A serine near the end of a helix, small among mostly larger and often charged neighbors, lies at the center of the site considered here. It belongs to the CRISPR-associated endoribonuclease Cas2 from Thermodesulfobacteriota, and the binder is a nanobody. All structures and binding effects described here are computed rather than measured.

Target sequence: MSELWVITYDISNDKARREVADCLKNYGQRVQYSIFECHISRTELTRLRSEIVSRIEKDDSVRYYFVCKWCEQKIGRQGRGKLTADPDFFRL

Starting nanobody: QVQLVESGGGLVQAGGSLRLSCAASGFTFPIEVTRWYRQAPGKEREWVAAINVEYGWTYYADSVKGRFTISRDNAKNTVYLQMNSLKPEDTAVYYCNVMVSIGVDEYDSYWGQGTQVTVSA

In silico complex, binder last:
């Protein structure tokens, strides 16, 4: 079952930060410089966490926010956020 | 008391092979991932490969894919880096690193002292 995860990171090393972003692109969309929205299963999340841990240092920070399907409808946006590259599912 | 001991470095001709070992001891918390890095003179330290201890998933830098293989012997708490088809540009000090889970979303990182790999033309 696929669920929305909002993934944010603060990674100091430039190469590691790029590599984590490249990894995240395989799972979802970048919505801010260091924020991705990923519709993934729990199994995919486990694999993603493992790959990210392999690239970061102990002082780096990555956060994984679960967004339930009901709550997903309540995400607000300002500025950029018109149509996505995919068909629209929701508008806030 | 925590120790990471690298071994297996040395001098080898281009096209040759070496097997590096990283033996871990004294850890009271579980190692989550073991990684290999390398540093050539005058260059920044470069990530090479990693293995997830629980699931056995492996990850490689593009520069070594297909030539290097990381593996783990669970019984010995030892991680190996099999390096095949070695090139002079692989010459570096190779470092073992572990990320240890010490709590919920909390890690420590430990480094070995390194082992020299020299690949002659």
């Amino acid at each position: 079952m696929s669920e929305l995860w909002v993934i944010t990171y603060d990674i100091s090393n430039d190469k590691a930060r790029r590599e984590v972003a490249d990894c995240l692109k395989n799972y979802g969309q970048r919505v801010q410089y260091s924020i991705f929205e990923c519709h993934i299963s729990r199994t995919e999340l486990t694999r993603l966490r493992s790959e990210i841990v392999s690239r970061i240092e102990k002082d780096d920070s990555v956060r994984y926010y679960f967004v339930c399907k009901w709550c997903e409808q309540k995400i607000g946006r300002q500025g950029r956020g018109k149509l996505t590259a995919d068909p629209d599912f929701f508008r806030l | 008391q925590v120790q990471l001991v690298e071994s297996g470095g040395g001098l080898v001709q281009a096209g040759g092979s070496l097997r590096l070992s990283c033996a871990a001891s004294g850890f009271t918390f579980p190692i989550e991932v073991t990684r290999w890095y390398r540093q050539a003179p005058g260059k920044e330290r470069e990530w090479v490969a990693a293995i997830n201890v629980e699931y056995g998933w492996t990850y490689y830098a593009d520069s070594v894919k297909g030539r290097f293989t990381i593996s783990r012997d669970n019984a010995k708490n030892t991680v190996y880096l099999q390096m095949n088809s070695l090139k002079p540009e692989d010459t570096a000090v190779y470092y073992c690193n572990v990320m240890v889970s010490i709590g919920v979303d909390e890690y420590d990182s430990y480094w070995g002292q390194g082992t020299q790999v020299t690949v002659s033309a």

Residues are numbered sequentially along each chain, not by an antibody scheme. The serine is the target's S54, and the starting nanobody covers the surrounding stretch from T46 to K58, using its loops CDR1, CDR2 and CDR3 and part of its framework. Each round tests a replacement on the reference, the best design so far, which at first is the starting nanobody.

What happens when S109N lengthens a small polar side chain in the binder's CDR3? The variant underperforms in silico by a wide margin. S109 rests against the target's K58, whereas with asparagine the nanobody cannot be placed reliably on the target. Asparagine may fit poorly here, but without a trustworthy pose there are no new contacts to inspect, so any explanation is an inference.

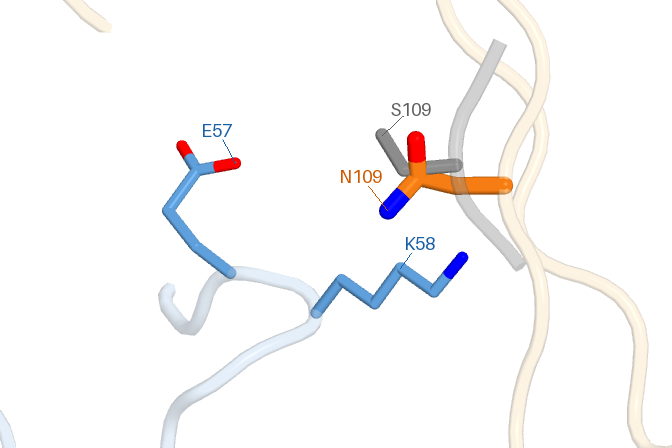
S109N beside target E57 and K58, with the old side chain in gray, the new one in orange and the target's residues in blue. In every panel, a dashed line is a polar contact in that particular model; a bond that most other predictions lack is treated as absent in the text.

How does a larger ring in CDR2, Y55W, compare with the reference? It is computed to be unfavorable. The binder's Y55 lies against the target's T46, and the tryptophan variant has no dependable pose. The double ring may be awkward to accommodate at this end of the site.

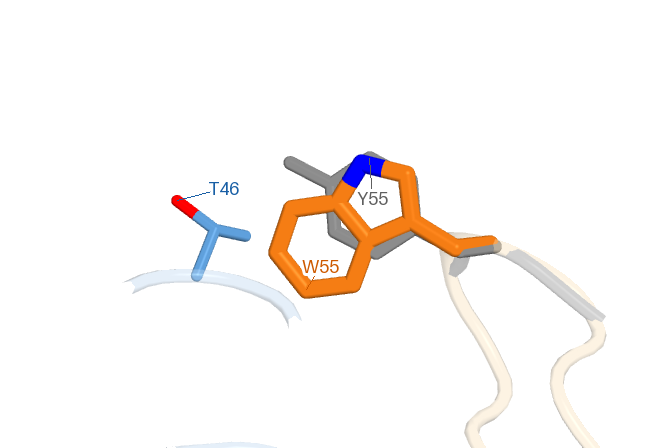
Y55W shown with the target's T46.

What about a smaller ring in the same loop, W57F? This replacement underperforms heavily in silico. The binder's W57 spreads across the target's T46, R47 and S50, and with phenylalanine the docking becomes uncertain. A single ring probably covers too little of that helical surface.

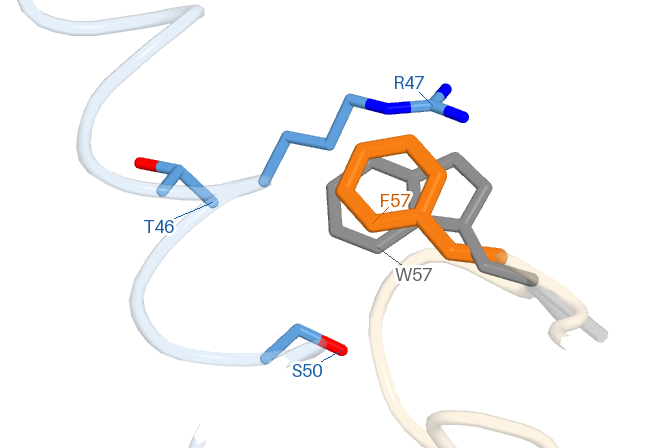
W57F with the target's T46, R47 and S50.

How does the design respond to M99R, which brings a positive charge into CDR3? The computed effect is strongly unfavorable. The binder's M99 only grazes the target's V53, I56, E57 and K58, yet the arginine variant finds no convincing placement. Such faint contacts do not explain so large a loss.

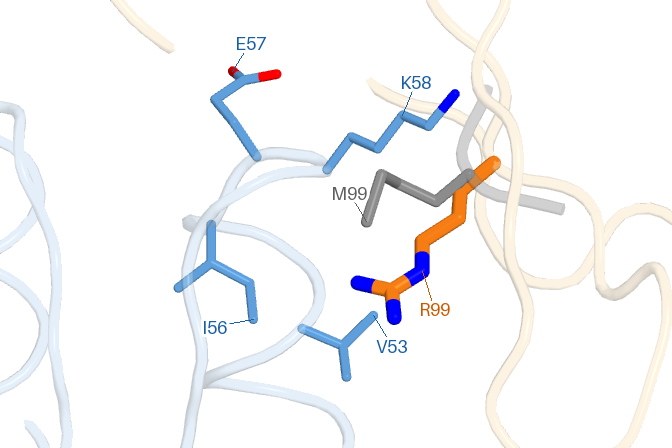
M99R near the target's V53, I56, E57 and K58.

What follows from shortening a CDR1 side chain with R35S? In silico, the design underperforms severely. The binder's R35 hydrogen-bonds to the backbone of the target's S54 and I56, leans on S54 and forms a salt bridge with E57. Serine is uncharged and presumably too short to reach these partners, and its variant yields no reliable complex.

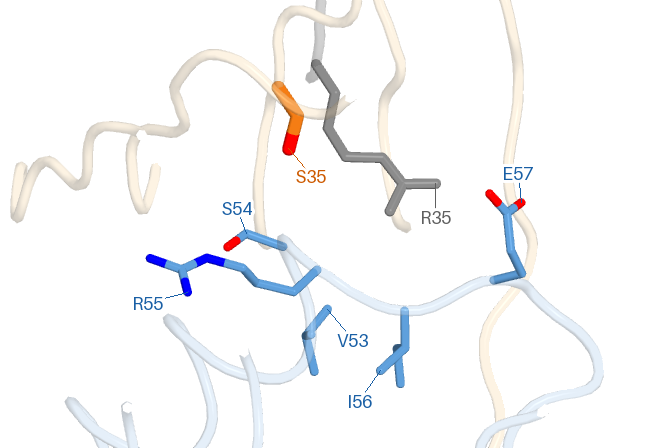
R35S alongside the target's stretch from V53 to E57.

What does an aromatic ring in CDR3, M99Y, bring? It is computed to be highly unfavorable. Methionine's light touch on the target's V53, I56, E57 and K58 gives way to an uncertain pose. Since neutral tyrosine shares arginine's fate, positive charge alone is unlikely to be the problem, and the position may prefer a slim, nonpolar chain.

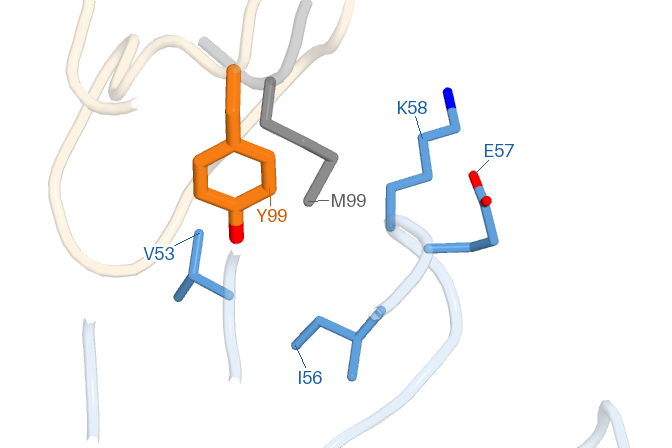
M99Y with target residues V53, I56, E57 and K58.

Where does R35T, with its branched side chain in CDR1, stand against the reference? It greatly underperforms in silico. No credible pose takes the place of arginine's bonds to the target's S54, I56 and E57. Threonine extends hardly farther than serine, which again suggests that reach, charge or both matter here.

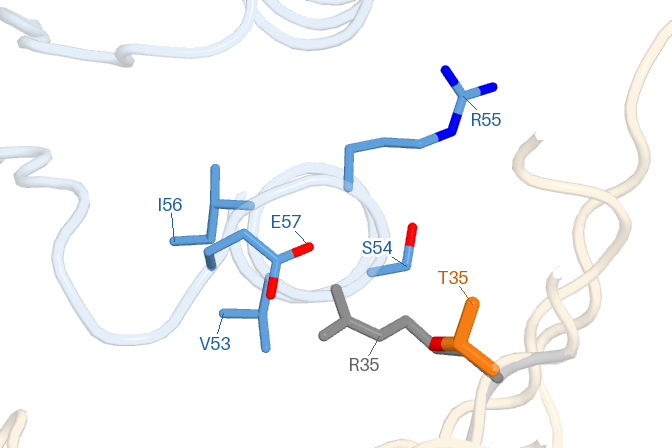
R35T, laid onto the earlier design's pose, with target residues V53 through E57.

What is the effect of Y107Q, which trades a CDR3 ring for an amide? The replacement is computed to be unfavorable. The binder's Y107 covers the target's V53, while the glutamine variant cannot be positioned with confidence. Valine offers a nonpolar side chain, which an aromatic face probably suits better than an amide does.

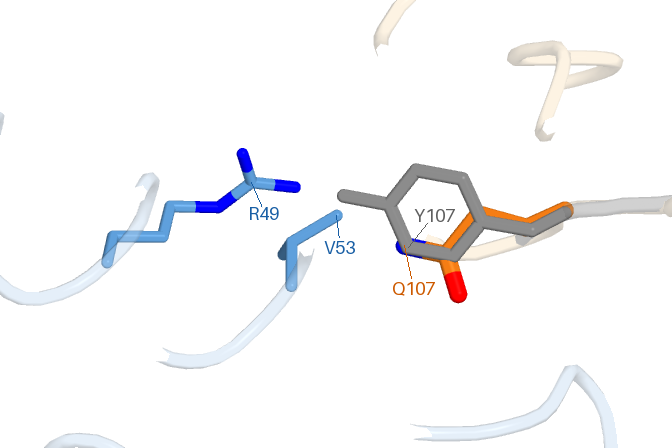
Y107Q next to the target's R49 and V53.

Suppose A50H puts an imidazole ring into CDR2: what then? The variant underperforms in silico, and by a lot. The binder's A50 sits directly against the target's S54, and histidine leaves the complex poorly defined. There is likely room for a methyl group here and little more. The starting nanobody is still the reference.

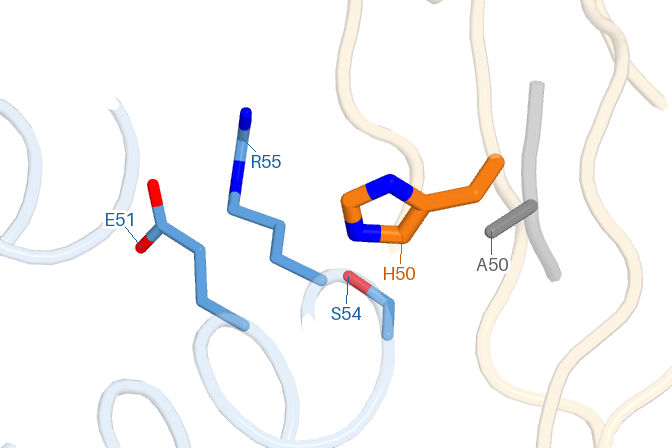
A50H facing the target's E51, S54 and R55.

How does N52D, an amide turned acid in CDR2, fare? It outperforms the reference in silico and is carried forward. Like the asparagine before it, the binder's D52 hydrogen-bonds to the target's S50, and elsewhere the binder's M99 now settles against the target's I56 and E57. Aspartate keeps nearly the same shape, and its charge may make it a better hydrogen-bond acceptor or suit this arginine-rich helix.

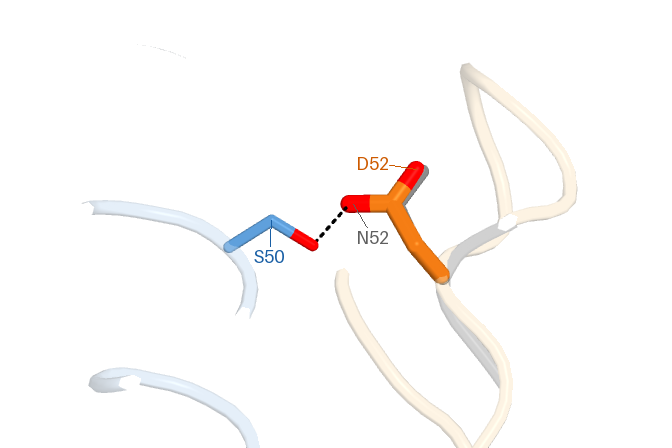
N52D shown with the target's S50.

With D52 in place, what does W57H do in CDR2? Its computed effect is very unfavorable. Tryptophan lies across the target's T46, R47 and S50, whereas the histidine variant has no trustworthy arrangement. Histidine can offer a ring NH as tryptophan does, so the missing ingredient is more plausibly broad nonpolar surface.

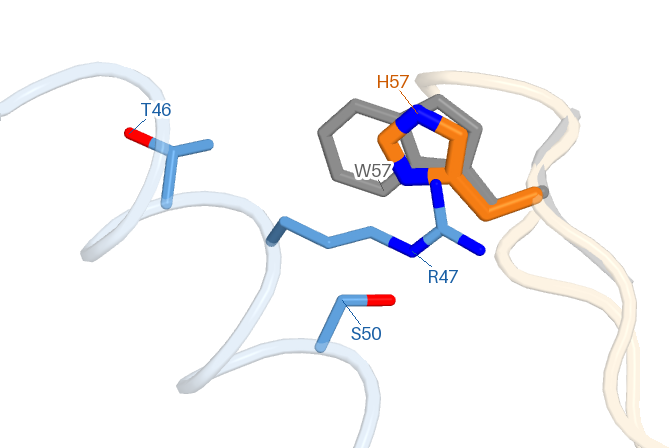
W57H, superimposed on the earlier design's pose, with the target's T46, R47 and S50.

What comes of introducing proline into CDR2 through Y59P? The design underperforms sharply in silico. In the reference, the binder's Y59 hydrogen-bonds to the target's R47 and S50 and presses against S50, E51 and S54. The proline variant, whose placement is unresolved, lacks both the aromatic ring and the hydroxyl, and it may also distort the binder's backbone.

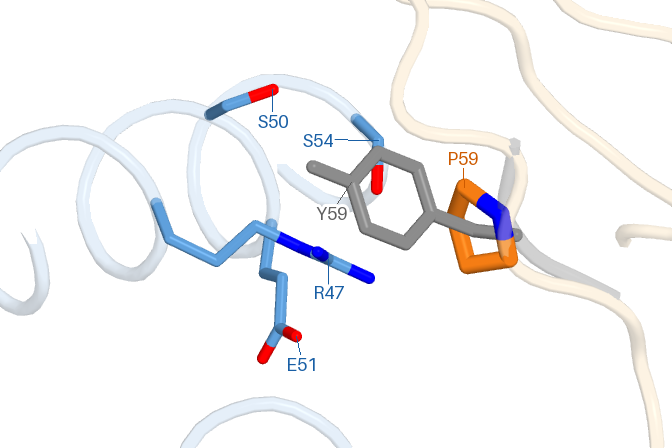
Y59P, laid onto the earlier design's pose, with the target's R47, S50, E51 and S54.

How does a phenol ring compare with an indole when CDR2 receives W57Y? The variant underperforms by a large margin in silico. Where the binder's W57 spans the target's T46, R47 and S50, tyrosine gives no convincing complex. Phenylalanine, histidine and tyrosine all have a single ring, which suggests that this surface calls for the full breadth of tryptophan.

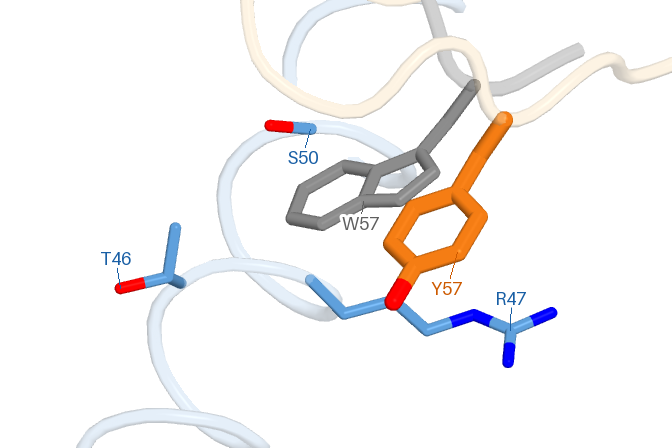
W57Y beside the target's T46, R47 and S50.

How does an acid in the same loop, Y59D, behave? It is computed to be strongly unfavorable, with no dependable pose. Aspartate is probably too short to reproduce tyrosine's hydrogen bonds to the target's R47 and S50, and it could be repelled by the target's E51. Loss of the tyrosine ring and its hydroxyl is what this round shares with the proline one.

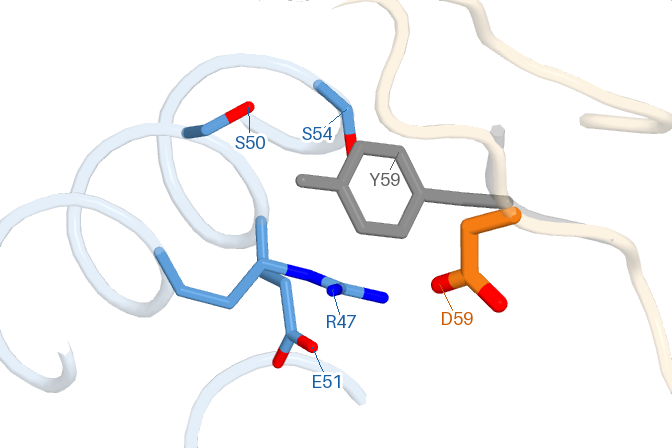
Y59D, overlaid on the earlier design's pose, with the target's R47, S50, E51 and S54.

What happens when R35K exchanges one basic side chain for another in CDR1? The design outperforms the reference in silico and takes its place. Arginine bonds to the backbone of the target's S54 and I56, whereas lysine bonds to that of V53 and I56 and still leans on S54. The salt bridge to the target's E57 disappears, as do the hydrogen bond from the binder's Y37 to that glutamate and the contact of the binder's M99 with the target's I56, so the contacts alone do not account for the gain. Unlike serine and threonine, lysine keeps both reach and positive charge, and its compact tip may fit better among the carbonyl oxygens exposed where the helix ends.

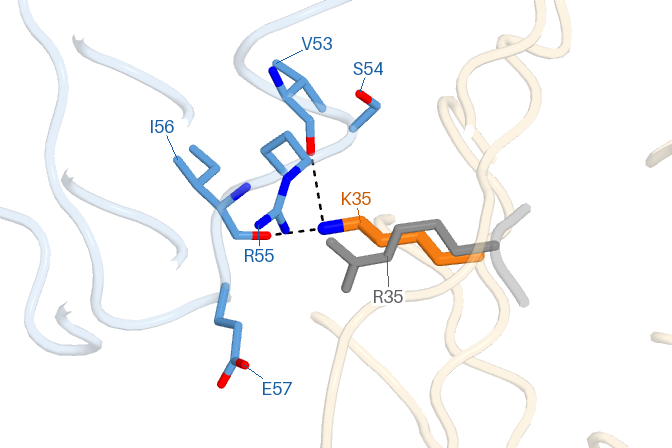
R35K with the target's V53, S54, R55, I56 and E57.

With D52 and K35 on board, how does the longer, polar side chain of V33Q fare in CDR1? It is computed to be favorable and becomes part of the reference. The binder's V33 simply rests against the target's V53 and S54. Glutamine keeps those contacts and adds hydrogen bonds to the backbone of the target's S50 and S54 and to the S50 side chain. The gain probably comes from an amide that satisfies polar groups valine cannot bond to.

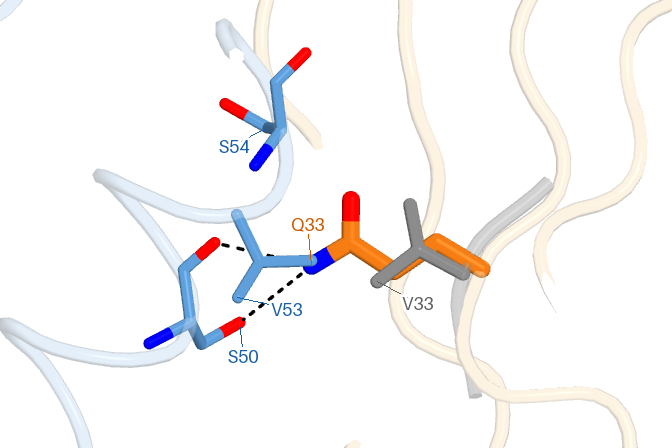
V33Q facing the target's S50, V53 and S54.

What does a negative charge in CDR3, M99D, do to this design? In silico, the variant underperforms greatly. The binder's M99 lies against the target's E57 in the reference, and with aspartate no reliable placement emerges. The two acids may repel each other, but since arginine and tyrosine also fare poorly here, the broader inference is a preference for methionine's flexible, nonpolar chain.

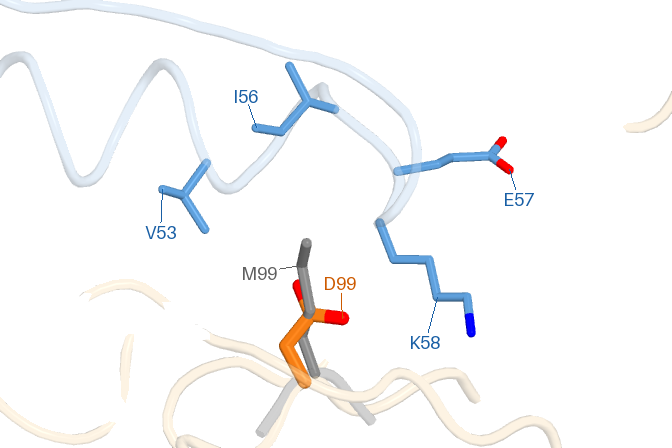
M99D, laid onto the earlier design's pose, with the target's V53, I56, E57 and K58.

How does Q33E, an amide turned acid in CDR1, compare? The computed effect is strongly unfavorable. The binder's Q33 hydrogen-bonds to the target's S50 and S54 and touches V53, while the glutamate variant cannot be docked convincingly. Glutamate has nearly the same shape but cannot donate hydrogen bonds to backbone carbonyls. Because valine cannot either and is tolerated, burying a negative charge near those oxygens is likely an important part of the cost.

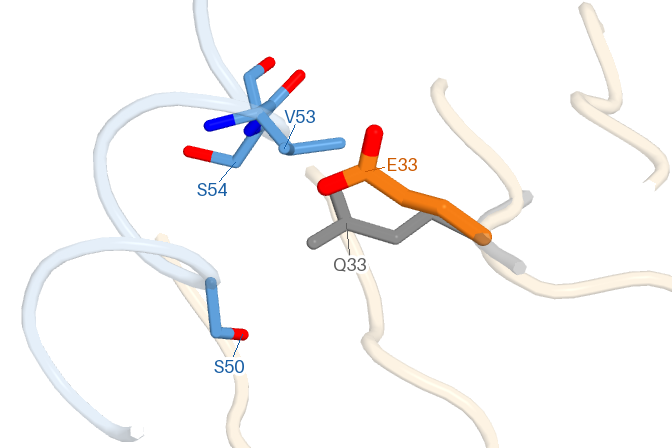
Q33E, superimposed on the earlier design's pose, with the target's S50, V53 and S54.

The best design overall is V33Q+R35K+N52D, which far outperforms the starting nanobody in silico, although its interface is predicted with only moderate confidence.

Final nanobody: QVQLVESGGGLVQAGGSLRLSCAASGFTFPIEQTKWYRQAPGKEREWVAAIDVEYGWTYYADSVKGRFTISRDNAKNTVYLQMNSLKPEDTAVYYCNVMVSIGVDEYDSYWGQGTQVTVSA

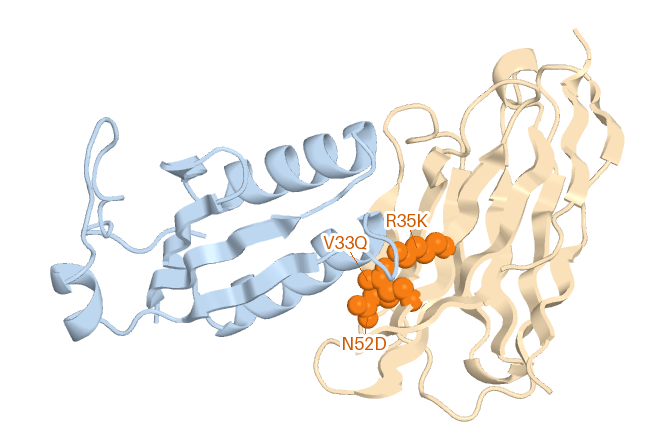
The whole final complex, with the target in pale blue, the binder in pale orange and the side chains of V33Q+R35K+N52D as orange spheres.

The predictions favor a binder that meets the end of this target helix with well-matched polar groups. That means a neutral amide at binder position 33 for the target's S50 and S54, a lysine at 35 for the backbone of V53 and I56, and an aspartate at 52 for S50. Around them the predictions favor aromatic cover, with the binder's W57 across the target's T46, R47 and S50, its Y59 along S50, E51 and S54, its Y55 on T46 and its Y107 on V53. A small alanine suits binder position 50, methionine suits 99, and serine is preferred to asparagine at 109. In the final model, the binder's W47 also contacts the target's S54 and R55, and the binder's R45, D105 and D108 form salt bridges with the target's E57, R49 and K58 respectively, though no round tests these positions.

The replacements computed to be unfavorable mark what to avoid in the binder: short, uncharged side chains at 35, single rings at 57, loss of the tyrosine at 59 or 107, extra bulk at 50 or 55, a charge or an aromatic ring at 99, and an acid at 33.